The most distinctive residue of this site is a histidine on one of the target's strands, part of a pocket that it shares with tyrosines, a phenylalanine and several valines. The target is an AraC family ligand binding domain-containing protein from Vibrio, and the binder is a 66-residue minibinder whose last residue, a tryptophan, enters that pocket. Structures and effects alike were computed, not measured: each reported effect rests on how a structure prediction model rated the interface.

Target sequence: MEQIQYYATDHDQLSLIEAKYHKFAFQRHYHLDFHLGLITHGEQKFHYQGSHHQVGHGQIVIMPPDELHDGQSKLASGYQVNVFSIEPHLLSDLADLKQNGQIIRFNELIISDPQIFSQLSNLHALLRRENLSQLTKDCLPFEGFNQLFDRYGSLARQKVIPLGKQSLNTL
Starting binder: SILEFFLRRVKFVDPDNPKNNPDKLEKLIEEAIESVKKEAGEELTDQELIELVSKVLLSKGFFFVW

Predicted structure:
């Protein structure tokens, strides 16, 4: 039986999902957030950008916003995933904290990195705890995502407006 | 708000599906929120409300996907 639990955090731009999927197969869909999925049990298969993909225990999926994909369990026993749902504006805020004036994006769909997986699993659990101070809850996402961004993130250059190209007031 | 929480997260369906009507989805979520408040009370925490509303939507065949 499918078991899906959502968690709000103190950031409106970040929410969490704990899920166990068994027989349910996702139809093609998209979301407006980045989804970082930590596979904690079993294996998922999915179709994305014309290709078939598989992920299993200890792997991380980074599904970008506005991208059509599906999903189902590869195994009859199902799979389990812990998901961060992250609005792109929060990622832009993280880039501003690094003072680069750029946006963060990810070049890899599937990451196999036991250290990052463990760190993100711990962050997911910490963000679900009720006993954390407001300051701690406000700071955790920036601290917890730092190494993920350093290893697998890249900064996209903002488009530079050429000299002489301006908005004209035509009133 | 709890309505906005679900609206951002229930938009996982293929936009080319003619049954995807944002107004119908909003009403469905509002009805689920009202149902939970009537059955479980008005003093739920946001997290308790999120949990119970998620179960109502799931029972109606709305599987939140990732």
């Amino acid at each position: 039986m499918e078991q899906i639990q959502y968690y709000a955090t103190d950031h409106d731009q970040l929410s969490l999902i704990e899920a166990k999927y068994h027989k349910f197969a996702f139809q093609r869909h998209y979301h407006l957030d980045f989804h970082l999925g930590l596979i904690t049990h079993g294996e998922q298969k999915f179709h994305y950008q014309g290709s078939h993909h598989q992920v299993g225990h200890g792997q991380i999926v980074i599904m970008p916003p506005d991208e059509l994909h599906d999903g189902q369990s590869k195994l009859a026993s199902g799979y389990q995933v812990n998901v961060f749902s992250i609005e792109p504006h929060l990622l832009s805020d993280l880039a501003d904290l690094k003072q680069n004036g750029q946006i963060i994006r990810f070049n890899e769909l599937i990451i196999s990195d036991p250290q990052i997986f463990s760190q993100l699993s711990n962050l997911h659990a910490l963000l679900r705890r009720e006993n954390l101070s407001q300051l701690t809850k406000d700071c955790l996402p920036f601290e917890g995502f730092n190494q993920l961004f350093d290893r697998y993130g890249s900064l996209a250059r903002q488009k530079v407006i050429p000299l002489g190209k301006q908005s004209l007031n035509t009133l | 708000s709890i309505l906005e929480f679900f609206l951002r997260r229930v938009k996982f369906v293929d936009p080319d599906n003619p049954k995807n009507n944002p107004d119908k989805l909003e009403k469905l979520i509002e009805e689920a929120i009202e149902s939970v408040k009537k059955e479980a009370g008005e003093e739920l925490t946001d997290q308790e409300l999120i949990e119970l509303v998620s179960k109502v939507l799931l029972s109606k065949g709305f599987f939140f996907v990732w």

In the starting model, the binder's W66 lay among the target's Y21, F26, H35, V61, V81 and V83. Its side chain was hydrogen-bonded to Y79, and its backbone to H31, H35 and H69. The rest of the binder's C-terminal tail, F63 to V65, covered E2, Y6, F24, F26 and H29. On the binder's helix 1, F5 and R9 met Y6 and S15, while R8 formed a salt bridge with E87. On helix 3, Q47, I50, E51 and L58 lay along the target strand from I4 to A8. Swaps were made three at a time, always on the best design so far.

The first mutant carried F63L, V65I and W66Y, all in the tail. If these swaps were applied to the starting binder, binding was predicted to go down. F63 had rested on E2 and F24, V65 on F24, F26 and H29, and W66 had occupied the pocket. The mutant's own pose was too uncertain for its new contacts to be described. Tyrosine is smaller than tryptophan and may have filled the pocket less well, but the three swaps were not separated. The starting binder remained the best design so far.

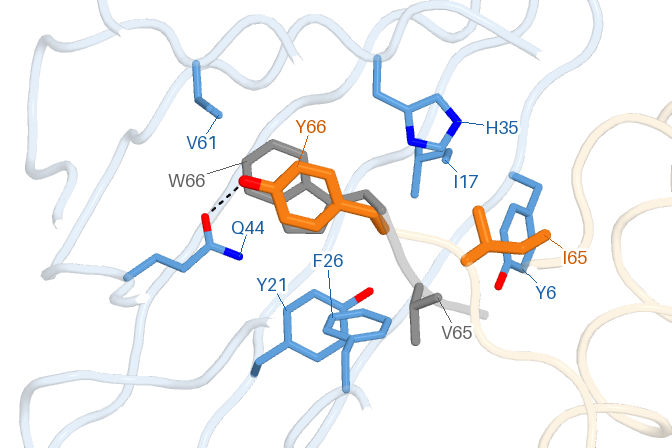
Close-up of W66Y and V65I, with the old side chains in gray, the new ones in orange and the target's Y6, I17, Y21, F26, H35, Q44 and V61 in blue. Only one of the repeated predictions is pictured each time, with dashes for its possible hydrogen bonds; the text counts only contacts that most of the models share.

The next mutant combined E51L and L58F on helix 3 with V65I in the tail. In comparison to the best design so far, it was predicted to show no real change in affinity for the target, and it was not carried forward. E51 had touched Q5, L58 had touched I4, and V65 had covered F24, F26 and H29. Again the model gave no reliable pose, so the contacts explain nothing here. V65I was shared with the previous mutant, which suggests that it was not the main source of that loss.

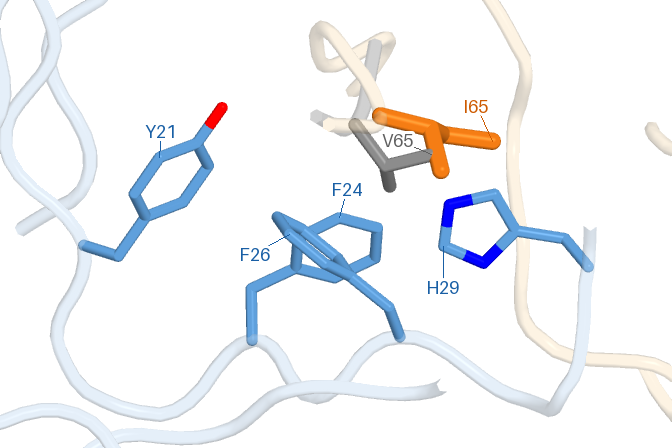
Close-up of V65I beside the target's Y21, F24, F26 and H29.

The mutant R9L + E51T + V65G spanned helix 1, helix 3 and the tail. Taken together, its swaps were predicted to help binding to the target greatly. R9 had lain on Y6 and hydrogen-bonded to S15; L9 kept Y6 and touched S15 without the bond. T51 stayed on Q5 and added a hydrogen bond to it. G65 gave up most of the valine's contact, only grazing I17, F26 and H35, while the binder's K11 moved onto F26 and H29. Glycine's small size may have left room for that lysine, though no single swap can be credited. This mutant became the best design so far.

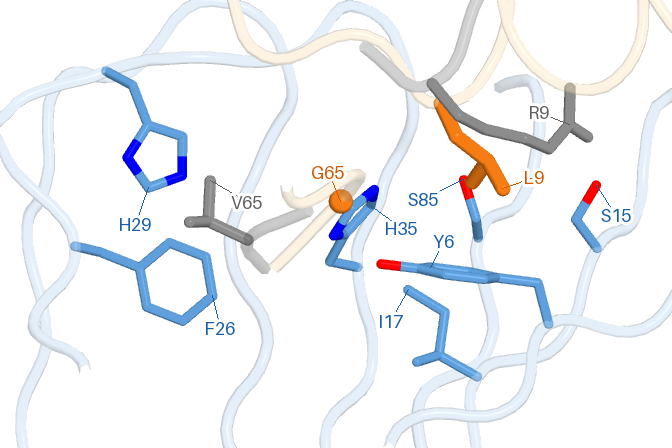
Close-up of V65G and R9L, with the target's Y6, S15, I17, F26, H29, H35 and S85.

On this new background, a mutant was built with F12Y in the loop after helix 1, P22W on helix 2 and W66I in the pocket. It was expected to bind the target far less avidly than the best design so far, which therefore stood. F12 had covered Y30, L32, N169 and T170; Y12 kept only Y30 and L32. P22 had touched T170 and L171, whereas W22 found no lasting partner. I66 kept V61 and a backbone hydrogen bond to H29, but lost the rest of the pocket. Isoleucine is smaller than tryptophan and cannot hydrogen-bond to Y79 through its side chain, which probably contributed to the loss.

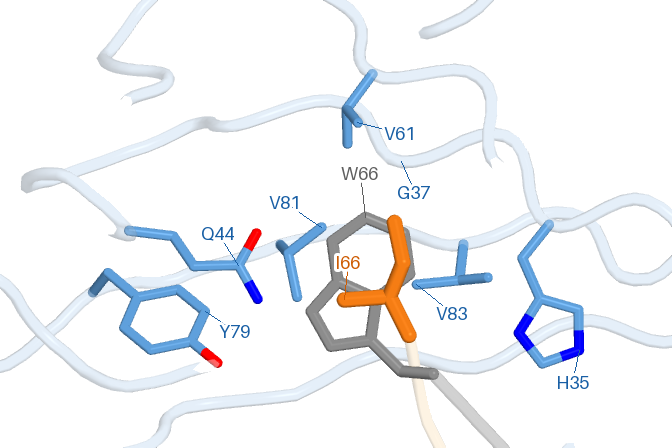
Close-up of W66I, with the target's H35, G37, Q44, V61, Y79, V81 and V83.

The mutant L9V + T51M + S54Y altered helix 1 once and helix 3 twice. Here is what the model expected of it: a large drop in affinity, so it was set aside. L9 had rested on Y6 and S15, but V9 only brushed S15, D33 and S85. M51 exchanged the hydrogen bond to Q5 for contact with Y6 and Y7, and Y54 stayed on Y6 as S54 had. Nearby, F5 lost Y6, Y7 and A8. Valine is shorter than leucine and may have failed to reach Y6.

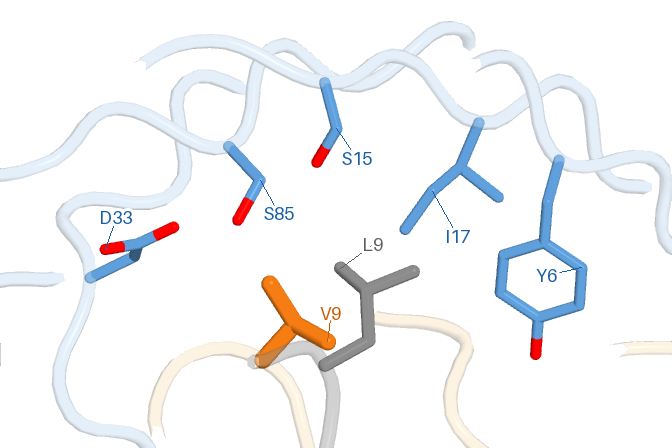
Close-up of L9V, with the target's Y6, S15, I17, D33 and S85.

D14R, in the loop between helices 1 and 2, was joined by I50Y and L58H on helix 3. If this trio was applied to the binder, binding was predicted to go down sharply, and the best design so far was kept. D14 had formed a salt bridge with the target's R28. In the mutant the whole binder adopted a different pose, in which R14 paired through its backbone with I4. Y50 left Y6 for Y30, and H58 left I4 for D33. Arginine in place of aspartate would repel R28 rather than attract it, which may have disfavored the original pose.

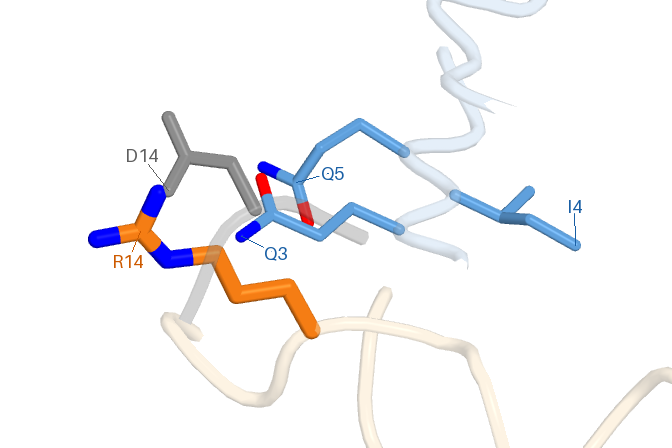
Close-up of D14R, with the old binder laid onto the new pose and the target's Q3, I4 and Q5 shown.

Another mutant carried F5H on helix 1 with F64L and W66I in the tail. In comparison to the best design so far, it showed a large predicted loss of affinity for the target and went no further. F5 had covered Y6, Y7, A8 and S15; H5 kept only a hydrogen bond to Y6. L64 still lay on Y6, but its backbone hydrogen bond shifted from Y6 to Y21. I66 again held little beyond V61 and a backbone bond to H29. The likeliest reason is that smaller side chains left much of the nonpolar surface uncovered.

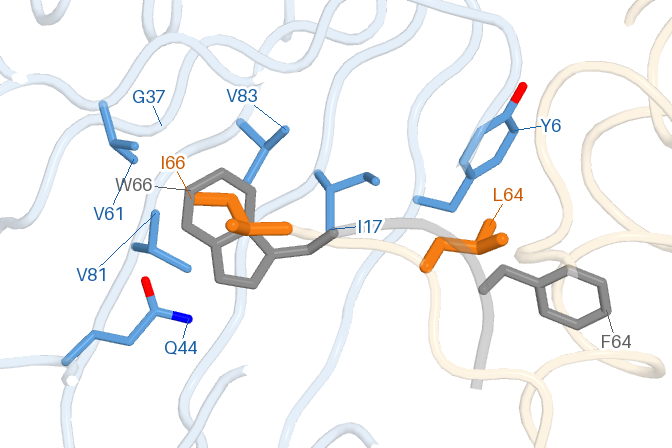
Close-up of W66I and F64L, with the target's Y6, I17, G37, Q44, V61, V81 and V83.

Two acidic swaps in the loop after helix 1, K11E and V13E, were tested with I50M on helix 3. Together they were predicted to hurt binding badly, and the best design so far was unchanged. E11 touched F26 and H29 just as K11 had. V13 had rested on Q27, while E13 merely skimmed R28, H29 and Y30. M50 kept Y6 and added Y7. Elsewhere, N17 lost its hydrogen bond to Q27, and Q47 lost the one to the backbone of A8. These modest changes do not fully explain so large a drop.

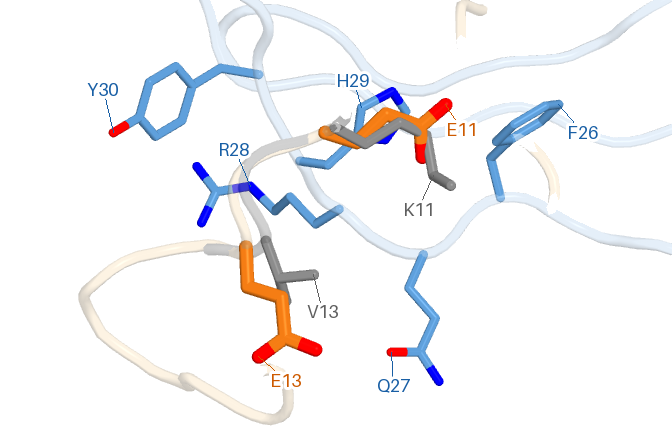
Close-up of K11E and V13E, with the target's F26, Q27, R28, H29 and Y30.

The mutant F12I + P22L + F63I placed aliphatic side chains in the first loop, on helix 2 and in the tail. It was predicted to bind the target more avidly than the best design so far, and it took over that place. I12 kept its backbone pairing and contact with Y30 but gave up L32, N169 and T170. L22 just reached L171. I63 exchanged E2 for F26 while holding I4 and F24. A compact, nonpolar isoleucine suits that greasy patch, which may be part of the reason, although the swaps were not tested apart.

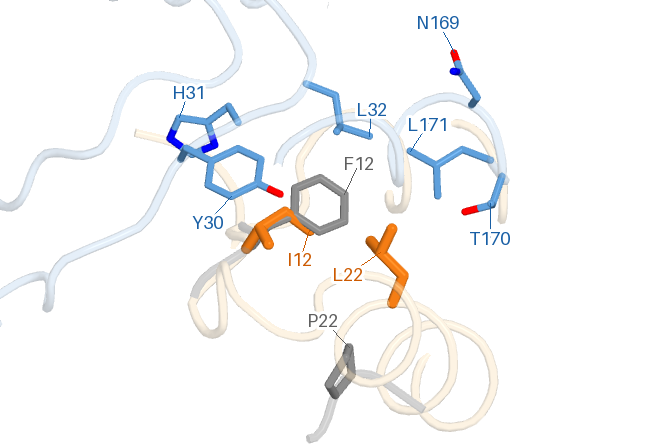
Close-up of F12I and P22L, with the target's Y30, H31, L32, N169, T170 and L171.

F5Y, V13Y and L22I were then introduced together. Here is what they did to the binder in the model: they kept its affinity about the same, so the best design so far stayed in place. Y5 held Y6, Y7, A8 and S15, and its side chain added a hydrogen bond to the backbone of Y7. Y13 reached H29 as well as Q27, while I22 lost the faint touch on L171. The contacts do not show why the additions brought no predicted benefit.

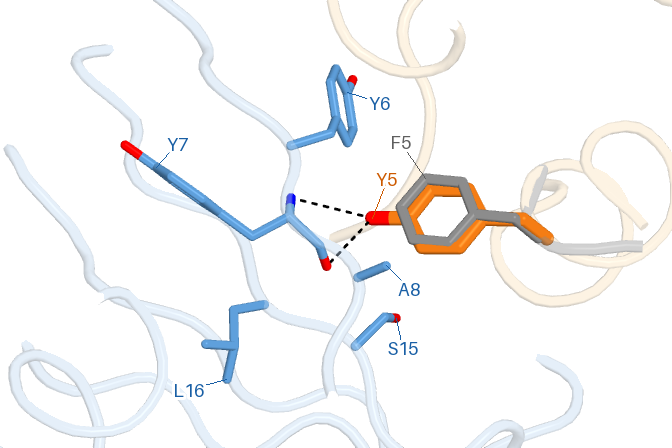
Close-up of F5Y, with the target's Y6, Y7, A8, S15 and L16.

The following mutant combined L9N on helix 1, I12F in the loop and I63P in the tail. If these swaps were applied to the binder, binding was predicted to go down by a wide margin, and they were dropped. N9 stayed on Y6 and hydrogen-bonded to S15, and F12 recovered contact with L32. P63, however, kept none of the isoleucine's contacts with I4, F24 and F26, and F64 lost its backbone hydrogen bond to Y6. Proline's rigid ring may have disturbed the tail, but the other two swaps cannot be excluded.

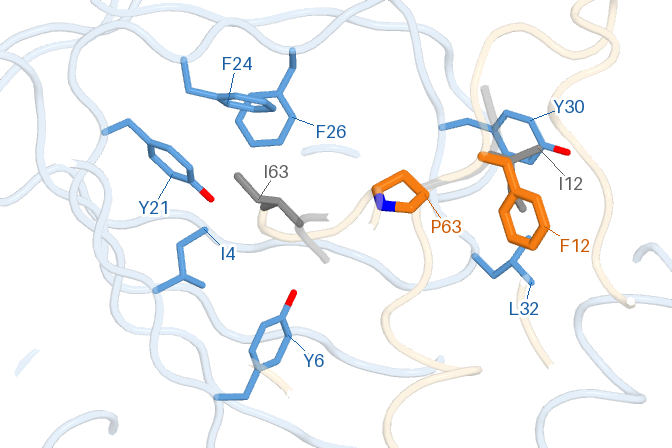
Close-up of I12F and I63P, with the target's I4, Y6, Y21, F24, F26, Y30 and L32.

The mutant E4R + V13T + S54G touched helix 1, the loop after it and helix 3. In comparison to the best design so far, it showed a predicted gain in affinity for the target and replaced it. E4 had made no lasting contact. R4 formed a salt bridge with E87, and its side chain hydrogen-bonded to the backbone of D12 and L171. T13 stayed on Q27 as V13 had, and G54 only grazed Y6. The pairing of a positive arginine with the acidic E87 is the most visible improvement, though the other swaps came with it.

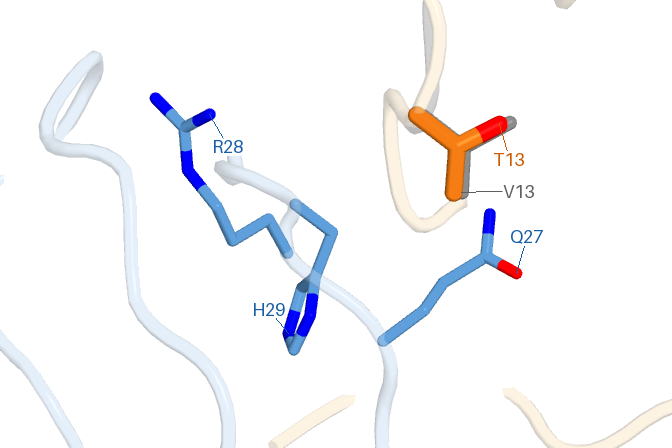
Close-up of V13T, with the target's Q27, R28 and H29.

F5M and L9F on helix 1 were paired with Q47H on helix 3. This combination was predicted to hurt binding severely, so the best design so far was retained. M5 kept only A8 of the four residues that F5 had covered. F9 spread over Y6, S15, L16, I17 and S85, more than L9 had touched. H47 stayed on Y7 but lost both side-chain hydrogen bonds to the backbone of Y6 and A8. Histidine is shorter than glutamine and may not have reached them; the wider contact at position 9 did not make up the difference.

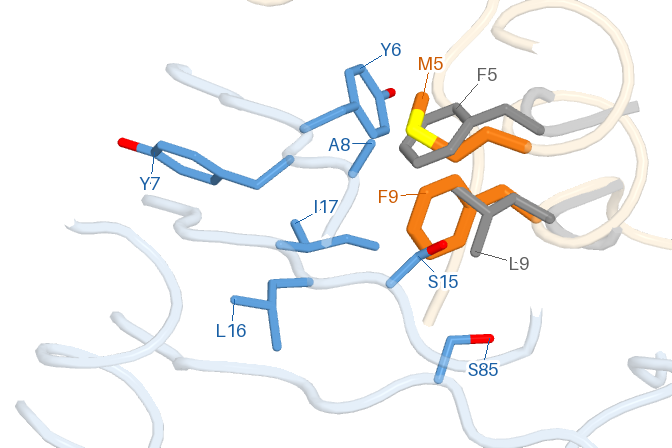
Close-up of L9F and F5M, with the target's Y6, Y7, A8, S15, L16, I17 and S85.

The mutant L22V + T51V + F64M was expected to bind the target about as avidly as the best design so far, and was not carried forward. V22 rested on L168 as L22 had. V51 stayed on Q5 but lost the hydrogen bond that T51 had made. M64 kept both the backbone hydrogen bond to Y6 and the contact with its side chain. All three replacements were nonpolar and largely preserved the old contacts, which fits the flat prediction.

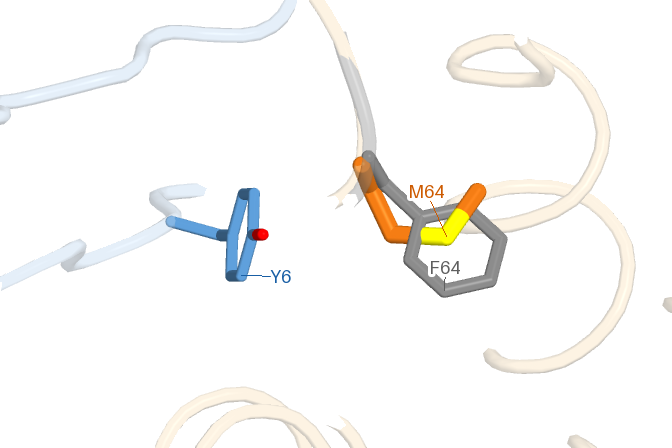
Close-up of F64M beside the target's Y6.

F5Y returned, this time with P18A on helix 2 and F64Y in the tail. Here is what the trio did to the binder: it lowered the predicted affinity greatly, and the best design so far stood. Y5 kept Y6 and A8 and hydrogen-bonded to the backbone of Y7, but lost S15. A18 no longer reached L168. Y64 kept its backbone bond to Y6 without the side-chain contact. Because F5Y had also appeared in a mutant predicted to be neutral, P18A or F64Y seems the likelier source, although the background had changed since.

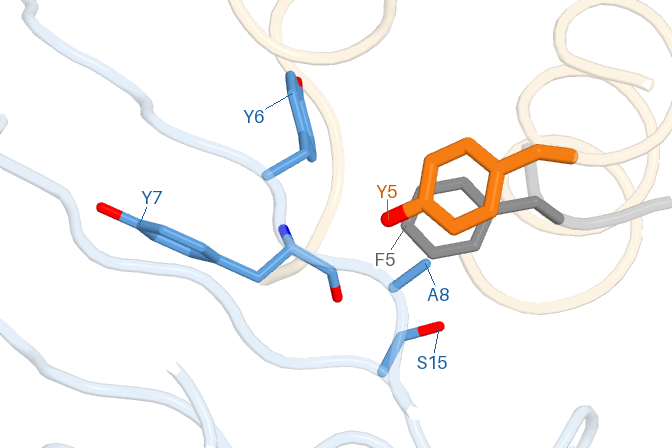
Close-up of F5Y, with the target's Y6, Y7, A8 and S15.

L9H, V10N and I12V were grouped at the end of helix 1 and in the loop beyond it. If they were applied to the binder, binding was predicted to go down, and the best design so far was not replaced. H9 left Y6, hydrogen-bonded to S15 and touched I17. N10 skimmed Y30 and H31 just as V10 had, and V12 kept the pairing and contact with Y30. Meanwhile R4 lost its salt bridge with E87 and its bonds to the backbone of D12 and L171. That lost charge pairing offers a plausible reason.

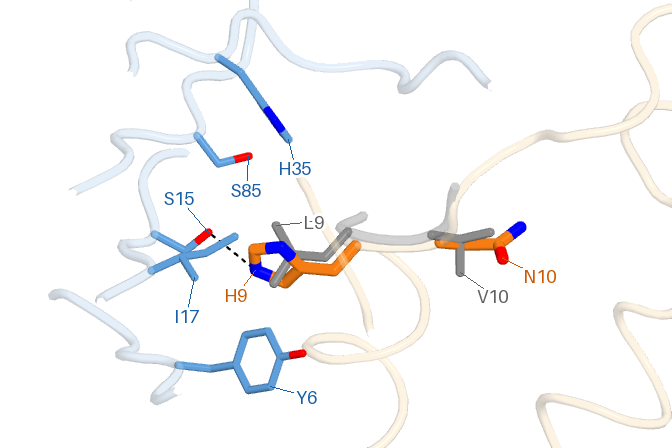
Close-up of L9H and V10N, with the target's Y6, S15, I17, H35 and S85.

The mutant Q47R + F64A + W66Y changed helix 3 and the tail. In comparison to the best design so far, it showed a predicted loss of affinity for the target and was rejected. R47 formed a salt bridge with E130 and hydrogen-bonded to the backbone of R128, but gave up the backbone of Y6 and A8. A64 stayed on Y6. Y66 hydrogen-bonded to Q44, yet lost Y21, F26, V81, V83, Y79 and the backbone bonds of W66. The smaller tyrosine probably filled the pocket less completely.

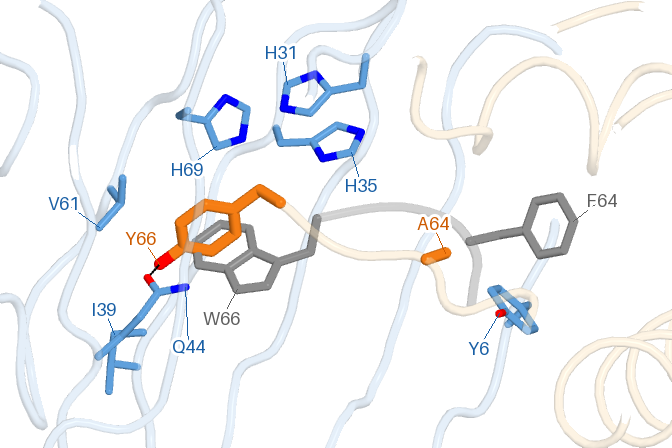
Close-up of W66Y and F64A, with the target's Y6, H31, H35, I39, Q44, V61 and H69.

The overall best was therefore the design that united R9L, E51T, V65G, F12I, P22L, F63I, E4R, V13T and S54G. It was predicted to bind far better than the starting binder.

Final binder: SILRFFLRLVKITDPDNPKNNLDKLEKLIEEAIESVKKEAGEELTDQELITLVGKVLLSKGFIFGW

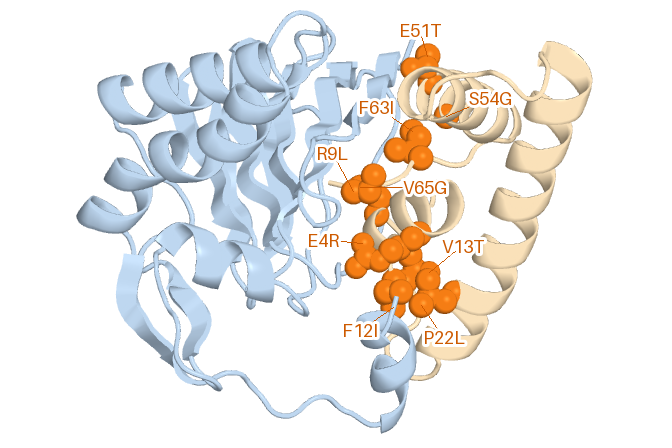
The whole final complex, with the target in pale blue, the binder in pale orange and the side chains that differ from the start as orange spheres.

For this target, the predictions favored a large aromatic anchor in the pocket around H35. Tryptophan at binder position 66 was never bettered: tyrosine and isoleucine there appeared only in mutants predicted to be worse. Beside it, position 65 could be glycine, and position 63 favored isoleucine against I4, F24 and F26, with proline a poor prospect.

The strand around Y6 favored a nonpolar face on helix 1. Phenylalanine served well at position 5, where tyrosine gave mixed results and histidine and methionine came only with losses. Leucine at position 9 outlasted valine, asparagine, phenylalanine and histidine. On helix 3, glutamine at position 47 was worth keeping for its bonds to the strand's backbone, and threonine at position 51 suited Q5, though valine was tolerated. At position 64 methionine was tolerated, while leucine, tyrosine and alanine came only with losses.

Charge mattered at the edges. Arginine at position 4 matched E87, whereas arginine at position 14 faced R28 and is best avoided. Acidic residues at positions 11 and 13 also look unwise. Around Y30, isoleucine was the preferred choice at position 12. Since the swaps were always made in threes, these preferences remain inferences about groups, and only experiment could show whether any of the designs binds.